The target is a MarR family DNA-binding transcriptional regulator from Paenibacillus.

Target sequence: MDHIHDYANRIGMAMWKTHRRMSAEMAEYKEHGLTGPQFFMLNMISFEGPTKVARLAERMEVKPSATTVMLDRLEQSGFIVREMDKNDRRAVIVSLTPKGKDVLKQVKKESNEILSRFLSVLSDDELETFTHLYEKLIPEEAKE

Starting nanobody, numbered sequentially along the chain: EVQLVESGGGLVQAGGSLRLSCVASGITLSTFEVAWYRQPPGNERDWVATIFIGFIFYADSVKGRFTVSRDNAKNTLYLQMNSLEPEDTATYYCWDGKFFIWGQGTLVTVSS

This is the structural model for those sequences.
Amino acid sequence: MDHIHDYANRIGMAMWKTHRRMSAEMAEYKEHGLTGPQFFMLNMISFEGPTKVARLAERMEVKPSATTVMLDRLEQSGFIVREMDKNDRRAVIVSLTPKGKDVLKQVKKESNEILSRFLSVLSDDELETFTHLYEKLIPEEAKE
Amino acid sequence: EVQLVESGGGLVQAGGSLRLSCVASGITLSTFEVAWYRQPPGNERDWVATIFIGFIFYADSVKGRFTVSRDNAKNTLYLQMNSLEPEDTATYYCWDGKFFIWGQGTLVTVSS
């Protein structure tokens, strides 16, 4: 039991150091003009598909007023559109434009390149084992 | 508006103490990673302290003198700085790792 706690501390430090380095490299790719909050919001809209603004605010843990300001800026940049929900006139549906999908695709490509470089320190056998072990930690309810 | 606002900086004599605050507005401070960084005059931004998924890490230069903490009810990150040295003079920045945003900074000057 006690040695599992010691391993957890070591893994926590390694995770943090790795995350810090990857975050620094991601900052170098901000030439596409997205702030961190804007990228996170676009990614959430992409994952959900067309979704209510209220739901988006809840999922992001952002106050409704701040969500509206962020959406205004994304719409002004041409990345999203907002429309009144046909079945609920008090609800607004947000979705990505083609331009929004394109910028998100570029950022995802950059993210994959960064992760790939970090993984490149592993041999092929190590990479296979690491991936298997890390996937083994996924809770059963999250494996969909 | 989503932002982080630092406060509590100022001029202090060596050996003194200061407590910095970072208040988040528009978002809840990340439960994943929040941190303090500092930028000494004419130098690059250096890491100071982090809360990462409940783990707390400190740079060697501040270990034992600085304490990072958070108050979720006030949506605030703190940095308690004790036994301040002239080398601690810097602009201190708060950072949120969920949204990758920085505060505007608060200047700390430690005089000898």

Every structure and every effect on binding described here is computed by a predictive model, not measured.

## Mutant 1: F55E

In the starting design, our first template, CDR2's Phe55 rests against the target's Ala8, Asn9 and Gly12. What happens when F55E puts a charge there?

Prediction: The mutant scores below the template, and the model cannot place it reliably. These small helix residues probably suit a flat ring better than a carboxylate that needs water.

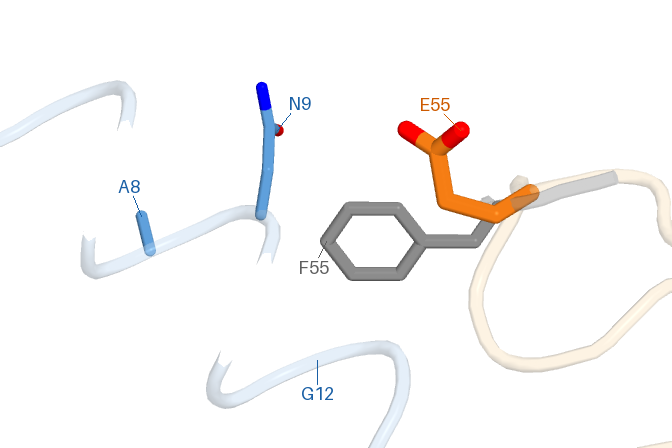
F55E beside target Ala8, Asn9 and Gly12, with the old side chain gray, the new one orange and target residues blue. Here and below, any dashes link polar atoms that lie close in one sampled model; the text goes by what most predictions agree on, which may be fewer bonds.

## Mutant 2: F100G

Phe100, in CDR3, only grazes the target's Ser23 and Gly36. What does F100G do by removing its side chain?

Prediction: The change is computed to be about neutral, and the template stays. Gly100 makes no lasting contact, while the binder's Thr28 gains a backbone hydrogen bond to target Glu61. The ring appears dispensable.

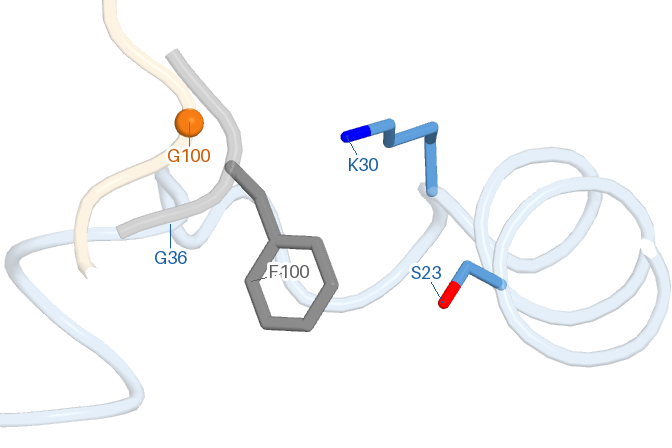
F100G with target Ser23, Lys30 and Gly36.

## Mutant 3: K98V

CDR3's Lys98 lies against target Phe40, hydrogen-bonds to the backbone of Met60 and forms a salt bridge with Glu61. How does K98V fare?

Prediction: It underperforms in silico, with no dependable binding arrangement. Short, branched valine presumably lacks the reach of lysine, and it has no polar tip.

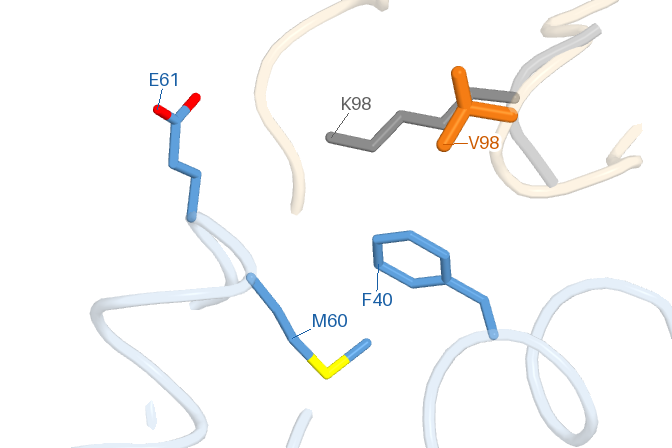
K98V with target Phe40, Met60 and Glu61.

## Mutant 4: I53Y+G97S

The binder's Ile53 brushes target Met15, and its Gly97 has no consistent partner. What follows when I53Y+G97S enlarges both?

Prediction: The pair is inferior by the score, and its placement is uncertain. The sparse original contacts do not explain this, and either mutation could be responsible.

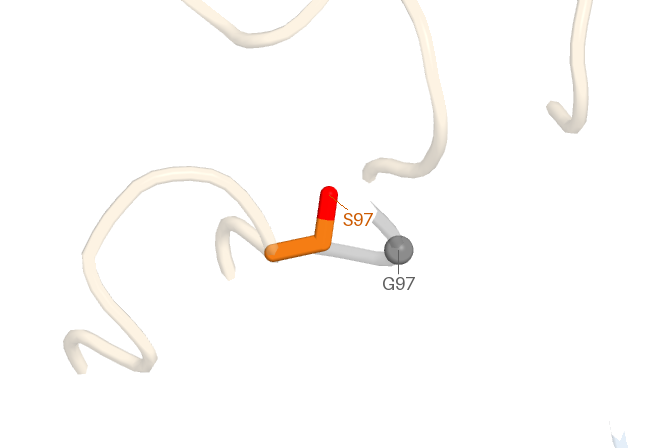
G97S, with no target residue near enough to draw.

## Mutant 5: F57Y

CDR2's Phe57 leans on the target's Met13 and Trp16. Does the hydroxyl added by F57Y matter?

Prediction: The mutant scores about level with the template and is not adopted. Tyr57 keeps both contacts and adds a hydrogen bond to the backbone of Met13. That bond may only repay the cost of taking the hydroxyl out of water.

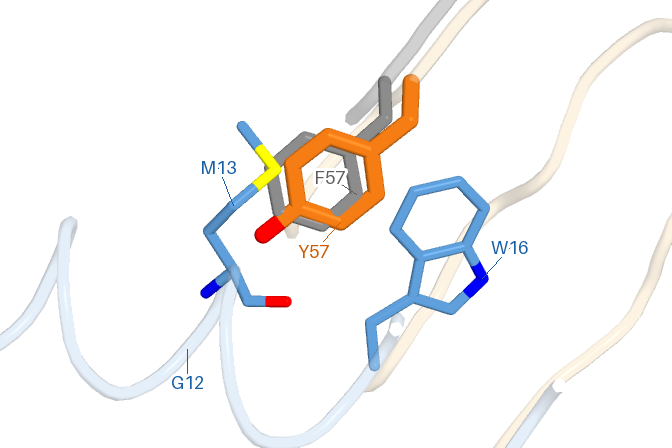
F57Y with target Gly12, Met13 and Trp16.

## Mutant 6: F52K+F57T

The binder's Phe52 covers target Met15 and Trp16, while Phe57 covers Met13 and Trp16. What does F52K+F57T make of this patch?

Prediction: The pair is computed to be highly unfavorable, and no trustworthy complex emerges. Replacing two rings with polar side chains likely strips the hydrophobic cover from target Trp16, though their separate effects are unknown.

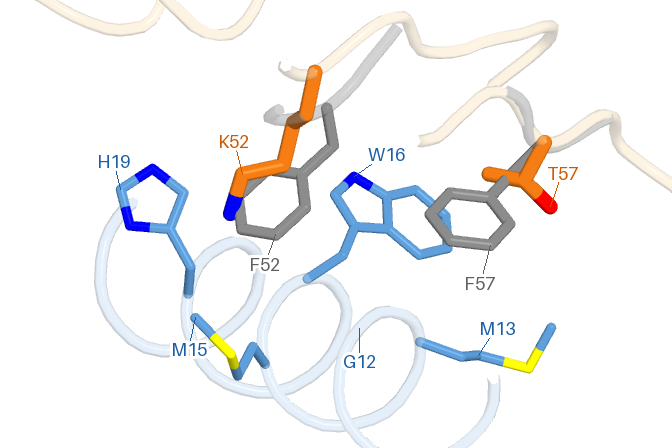
F52K+F57T laid onto the earlier design's pose, with target Gly12, Met13, Met15, Trp16 and His19.

## Mutant 7: E33N+I101P

CDR1's Glu33 hydrogen-bonds to the target's Trp16 and His19, and CDR3's Ile101 sits against Pro37. Where does E33N+I101P leave the design?

Prediction: It scores far below the template and cannot be positioned with confidence. Proline may distort CDR3, or asparagine may fit poorly; the pair cannot tell us which.

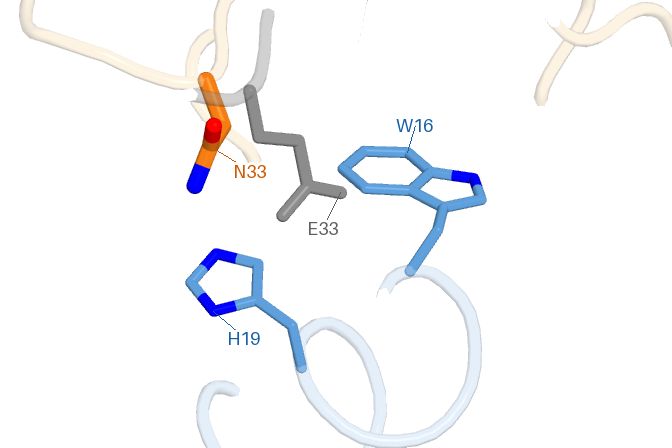
E33N with target Trp16 and His19.

## Mutant 8: K98Q+F100M

The binder's Lys98 engages target Phe40, Met60 and Glu61, while Phe100 skims Ser23 and Gly36. What comes of K98Q+F100M?

Prediction: The two designs perform about equally in silico, so the template stands. Gln98 keeps only the Phe40 contact, Met100 settles against target Gly36 and Phe39, and the binder's Phe55 loses Asn9. The salt bridge seems not to be essential, although methionine could be compensating for its loss.

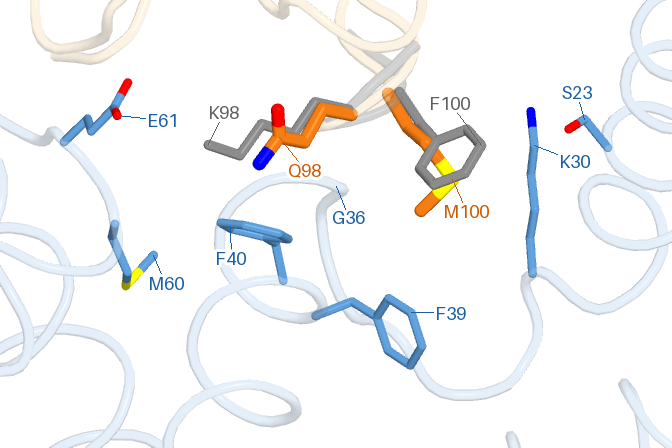
K98Q+F100M with target Ser23, Lys30, Gly36, Phe39, Phe40, Met60 and Glu61.

## Mutant 9: I27F+F99L

CDR1's Ile27 lightly touches the target's Glu61 and Val62, and CDR3's Phe99 nestles among Pro37, Phe40, Met60 and Val62. What if I27F+F99L enlarges one and shrinks the other?

Prediction: The mutant is superior by the score and becomes the template. Phe27 now rests on Val62, while Leu99 retains only Phe40. The binder's Thr28 gains packing and a backbone hydrogen bond with Glu61, and Phe55 loses Asn9. Handing Val62 from CDR3 to CDR1 may seat CDR1 better, but neither mutation can be credited alone.

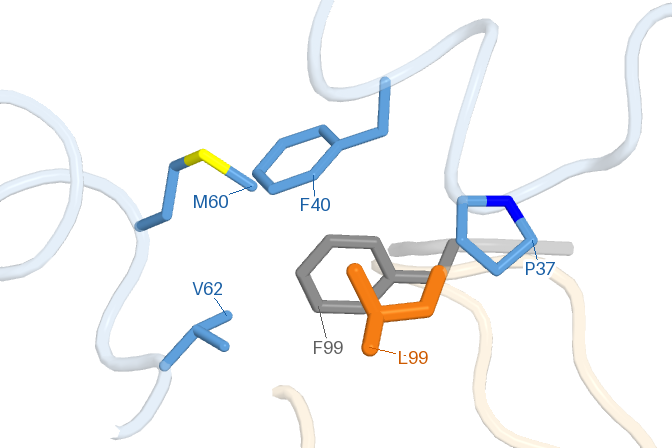
F99L with target Pro37, Phe40, Met60 and Val62.

## Mutant 10: G26T

The binder's Gly26 forms a backbone-to-backbone hydrogen bond with target Lys63. How does G26T, which adds a branched side chain, compare?

Prediction: It outperforms the template in silico and is carried forward. Thr26 keeps the bond, and neighboring Ser25 gains a backbone hydrogen bond to Lys63. Threonine favors an extended backbone, which may steady CDR1 alongside this target loop.

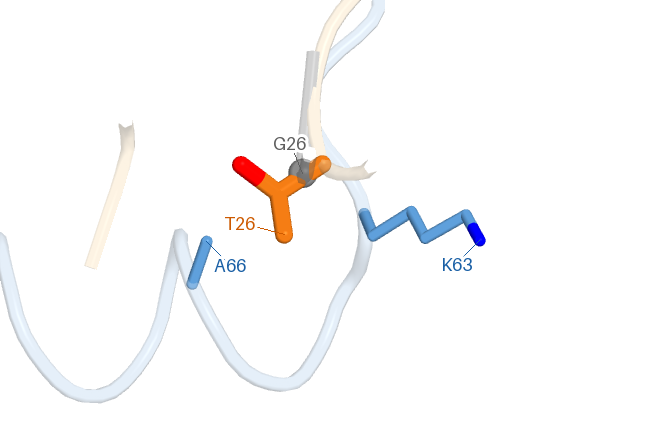
G26T with target Lys63 and Ala66.

## Mutant 11: F57L+L99W

The binder's Phe57 contacts target Met13 and Trp16, and Leu99 contacts Phe40. What is the effect of F57L+L99W?

Prediction: The combination is computed to be unfavorable. Leu57 holds only Trp16, whereas Trp99 reaches Pro37, Phe40, Met60 and Val62. The binder's Glu1, Val2 and Thr26 gain contacts with target Arg73, Met70 and Ala66, respectively, but Thr28 loses its packing on Glu61, Phe52 on His19 and Phe55 on Ala8. The gains perhaps fail to offset a looser CDR2 grip.

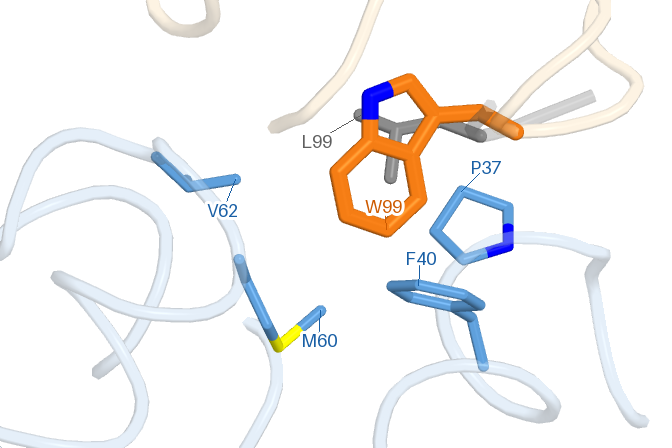
L99W with target Pro37, Phe40, Met60 and Val62.

## Mutant 12: T28I+F32P

In CDR1, Thr28 lies against target Glu61 and bonds to its backbone, while Phe32 rests on His19. What does T28I+F32P bring?

Prediction: The mutant is greatly inferior by the score. Neither new residue keeps a stable contact, and the binder's Phe52 also leaves His19. Proline may reshape the loop, although isoleucine could share the blame.

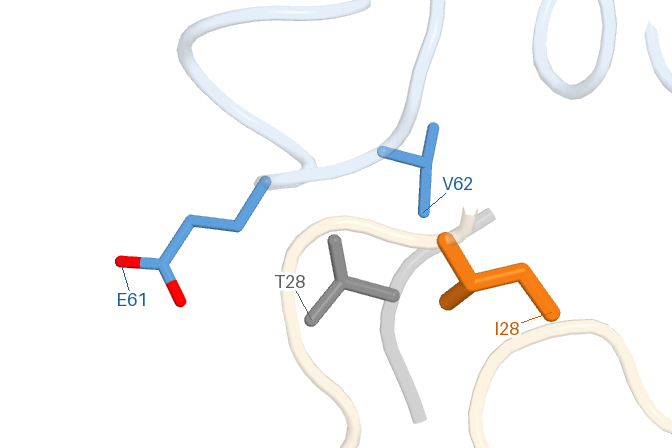
T28I with target Glu61 and Val62.

## Mutant 13: L99M

The binder's Leu99 touches target Phe40. Does the more flexible chain of L99M make a difference?

Prediction: It is roughly equivalent by the score, so leucine stays. Met99 contacts Pro37 as well as Phe40, and the binder's Glu1 forms a salt bridge with target Arg73. Either medium-sized hydrophobic side chain seems to serve.

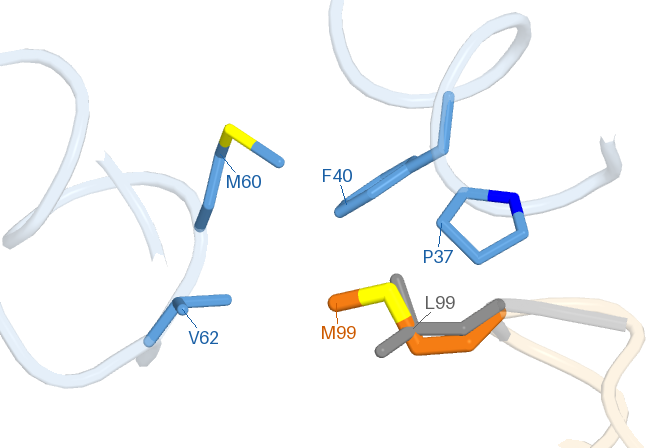
L99M with target Pro37, Phe40, Met60 and Val62.

## Mutant 14: K98W+F100N

The binder's Lys98 still engages target Phe40, Met60 and Glu61, and in this template Phe100 lies on Gly36 and Phe39. How does K98W+F100N perform?

Prediction: It underperforms badly in silico. Trp98 contacts Pro37, Met60, Val62 and Met70, and Asn100 meets Thr35. The binder's Glu33 gains a salt bridge with target Arg20, but Trp47 loses Arg20 and Ser25 loses its bond to Lys63. Since position 100 earlier tolerated glycine, the bulky tryptophan is the likelier cause, though it is not tested alone.

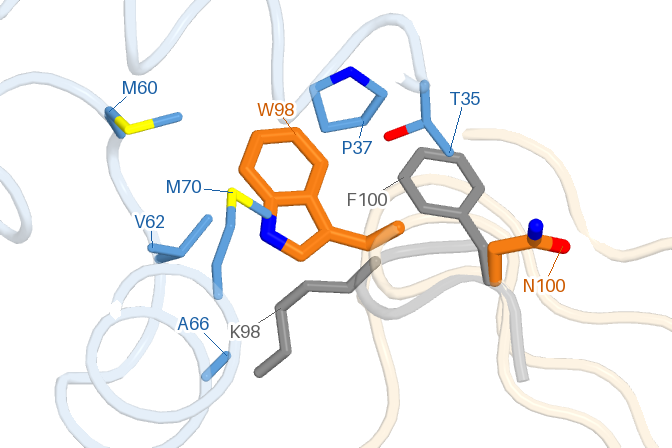
K98W+F100N, the old binder laid onto the new pose, with target Thr35, Pro37, Met60, Val62, Ala66 and Met70.

## Mutant 15: E33T+F100M

The binder's Glu33 now hydrogen-bonds only to target His19, and Phe100 rests on Gly36 and Phe39. What results from E33T+F100M?

Prediction: The mutant scores above the template and replaces it. Thr33 merely brushes Trp16 and His19, and Met100 grazes Gly36. Elsewhere, the binder's Phe57 gains target Gly12 and Leu99 gains Pro37. Smaller side chains may let other residues settle closer, but the two contributions cannot be separated.

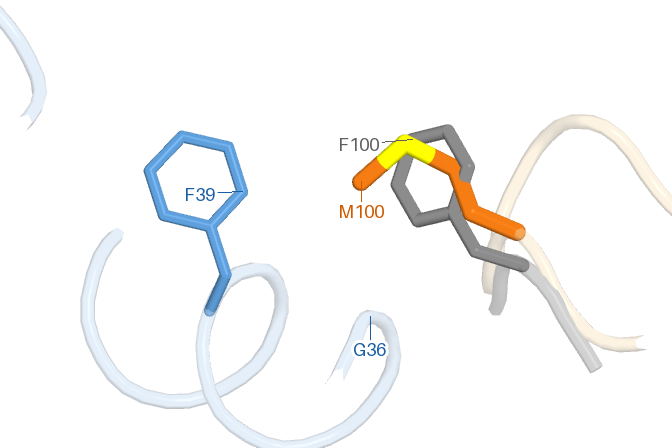
F100M with target Gly36 and Phe39.

## Mutant 16: F27P

The binder's Phe27 sits against target Val62. What does F27P do at this point in CDR1?

Prediction: It is computed to be strongly unfavorable, with no reliable placement. Proline removes the aromatic ring and constrains the backbone, probably upsetting the flanking hydrogen bonds to target Glu61 and Lys63.

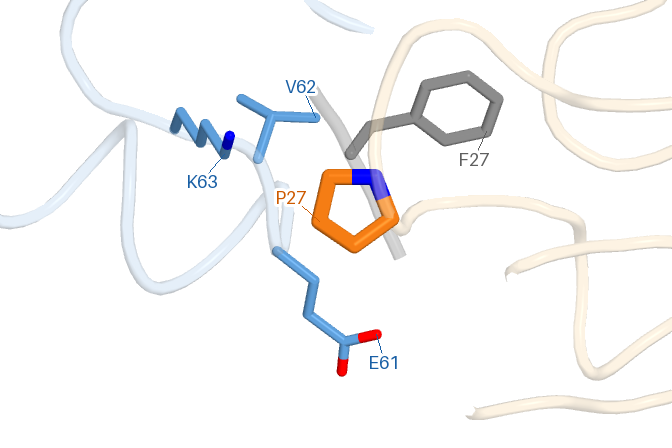
F27P with target Glu61, Val62 and Lys63.

## Mutant 17: A35K+F57W

The binder's Ala35 is just within reach of target Trp16, and Phe57 spans Gly12, Met13 and Trp16. What happens with A35K+F57W?

Prediction: The pair scores far below the template, and the model finds no convincing complex. A long, charged lysine, a larger ring, or both may crowd the patch around Trp16.

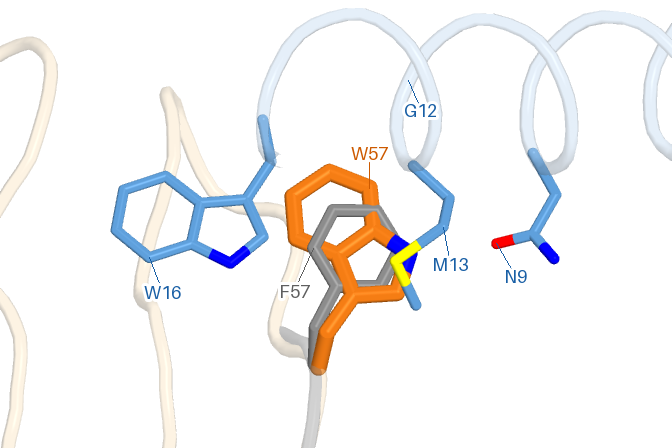
A35K+F57W's position 57 laid onto the earlier design's pose, with target Asn9, Gly12, Met13 and Trp16.

## What the target favors

The best design is mutant 15, carrying G26T+I27F+E33T+F99L+F100M. It scores far above the start, and its predicted interface is moderately confident.

Final sequence: EVQLVESGGGLVQAGGSLRLSCVASTFTLSTFTVAWYRQPPGNERDWVATIFIGFIFYADSVKGRFTVSRDNAKNTLYLQMNSLEPEDTATYYCWDGKLMIWGQGTLVTVSS

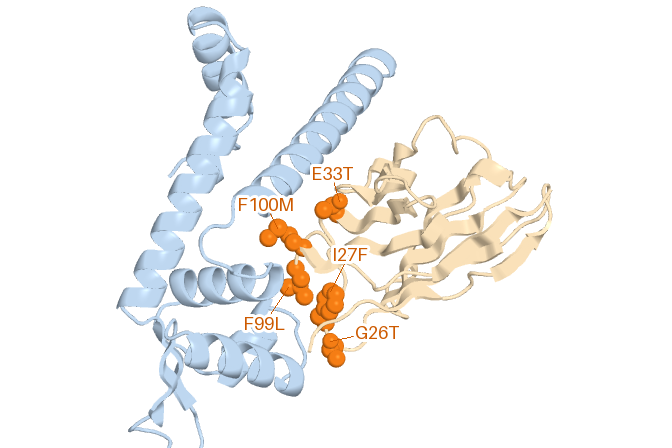
The final complex, target pale blue and binder pale orange, with side chains that differ from the start as orange spheres.

The predictions favor aromatic cover for the target helix around Trp16: binder Phe52, Phe55 and Phe57 (or tyrosine at 57), supported by Phe32 on His19, Trp47 and Thr50 on Trp16, and Tyr37 and Trp47 on Arg20. Along the target loop from Glu61 to Lys63, they favor backbone hydrogen bonds from Ser25, Thr26 and Thr28, with Phe27 against Val62.

Near target Pro37 and Phe40, the modelled preference is for a long, slender, polar residue at binder position 98, leucine or methionine at 99, and the retained Ile101. Position 100 is tolerant, and 33 need not be charged.

The predictions argue against new charges facing the Trp16 helix, proline in the contacting loops, and valine at 98. Every mutant introducing tryptophan also scores lower, though each carries a second mutation. Added contacts alone do not ensure better predicted binding.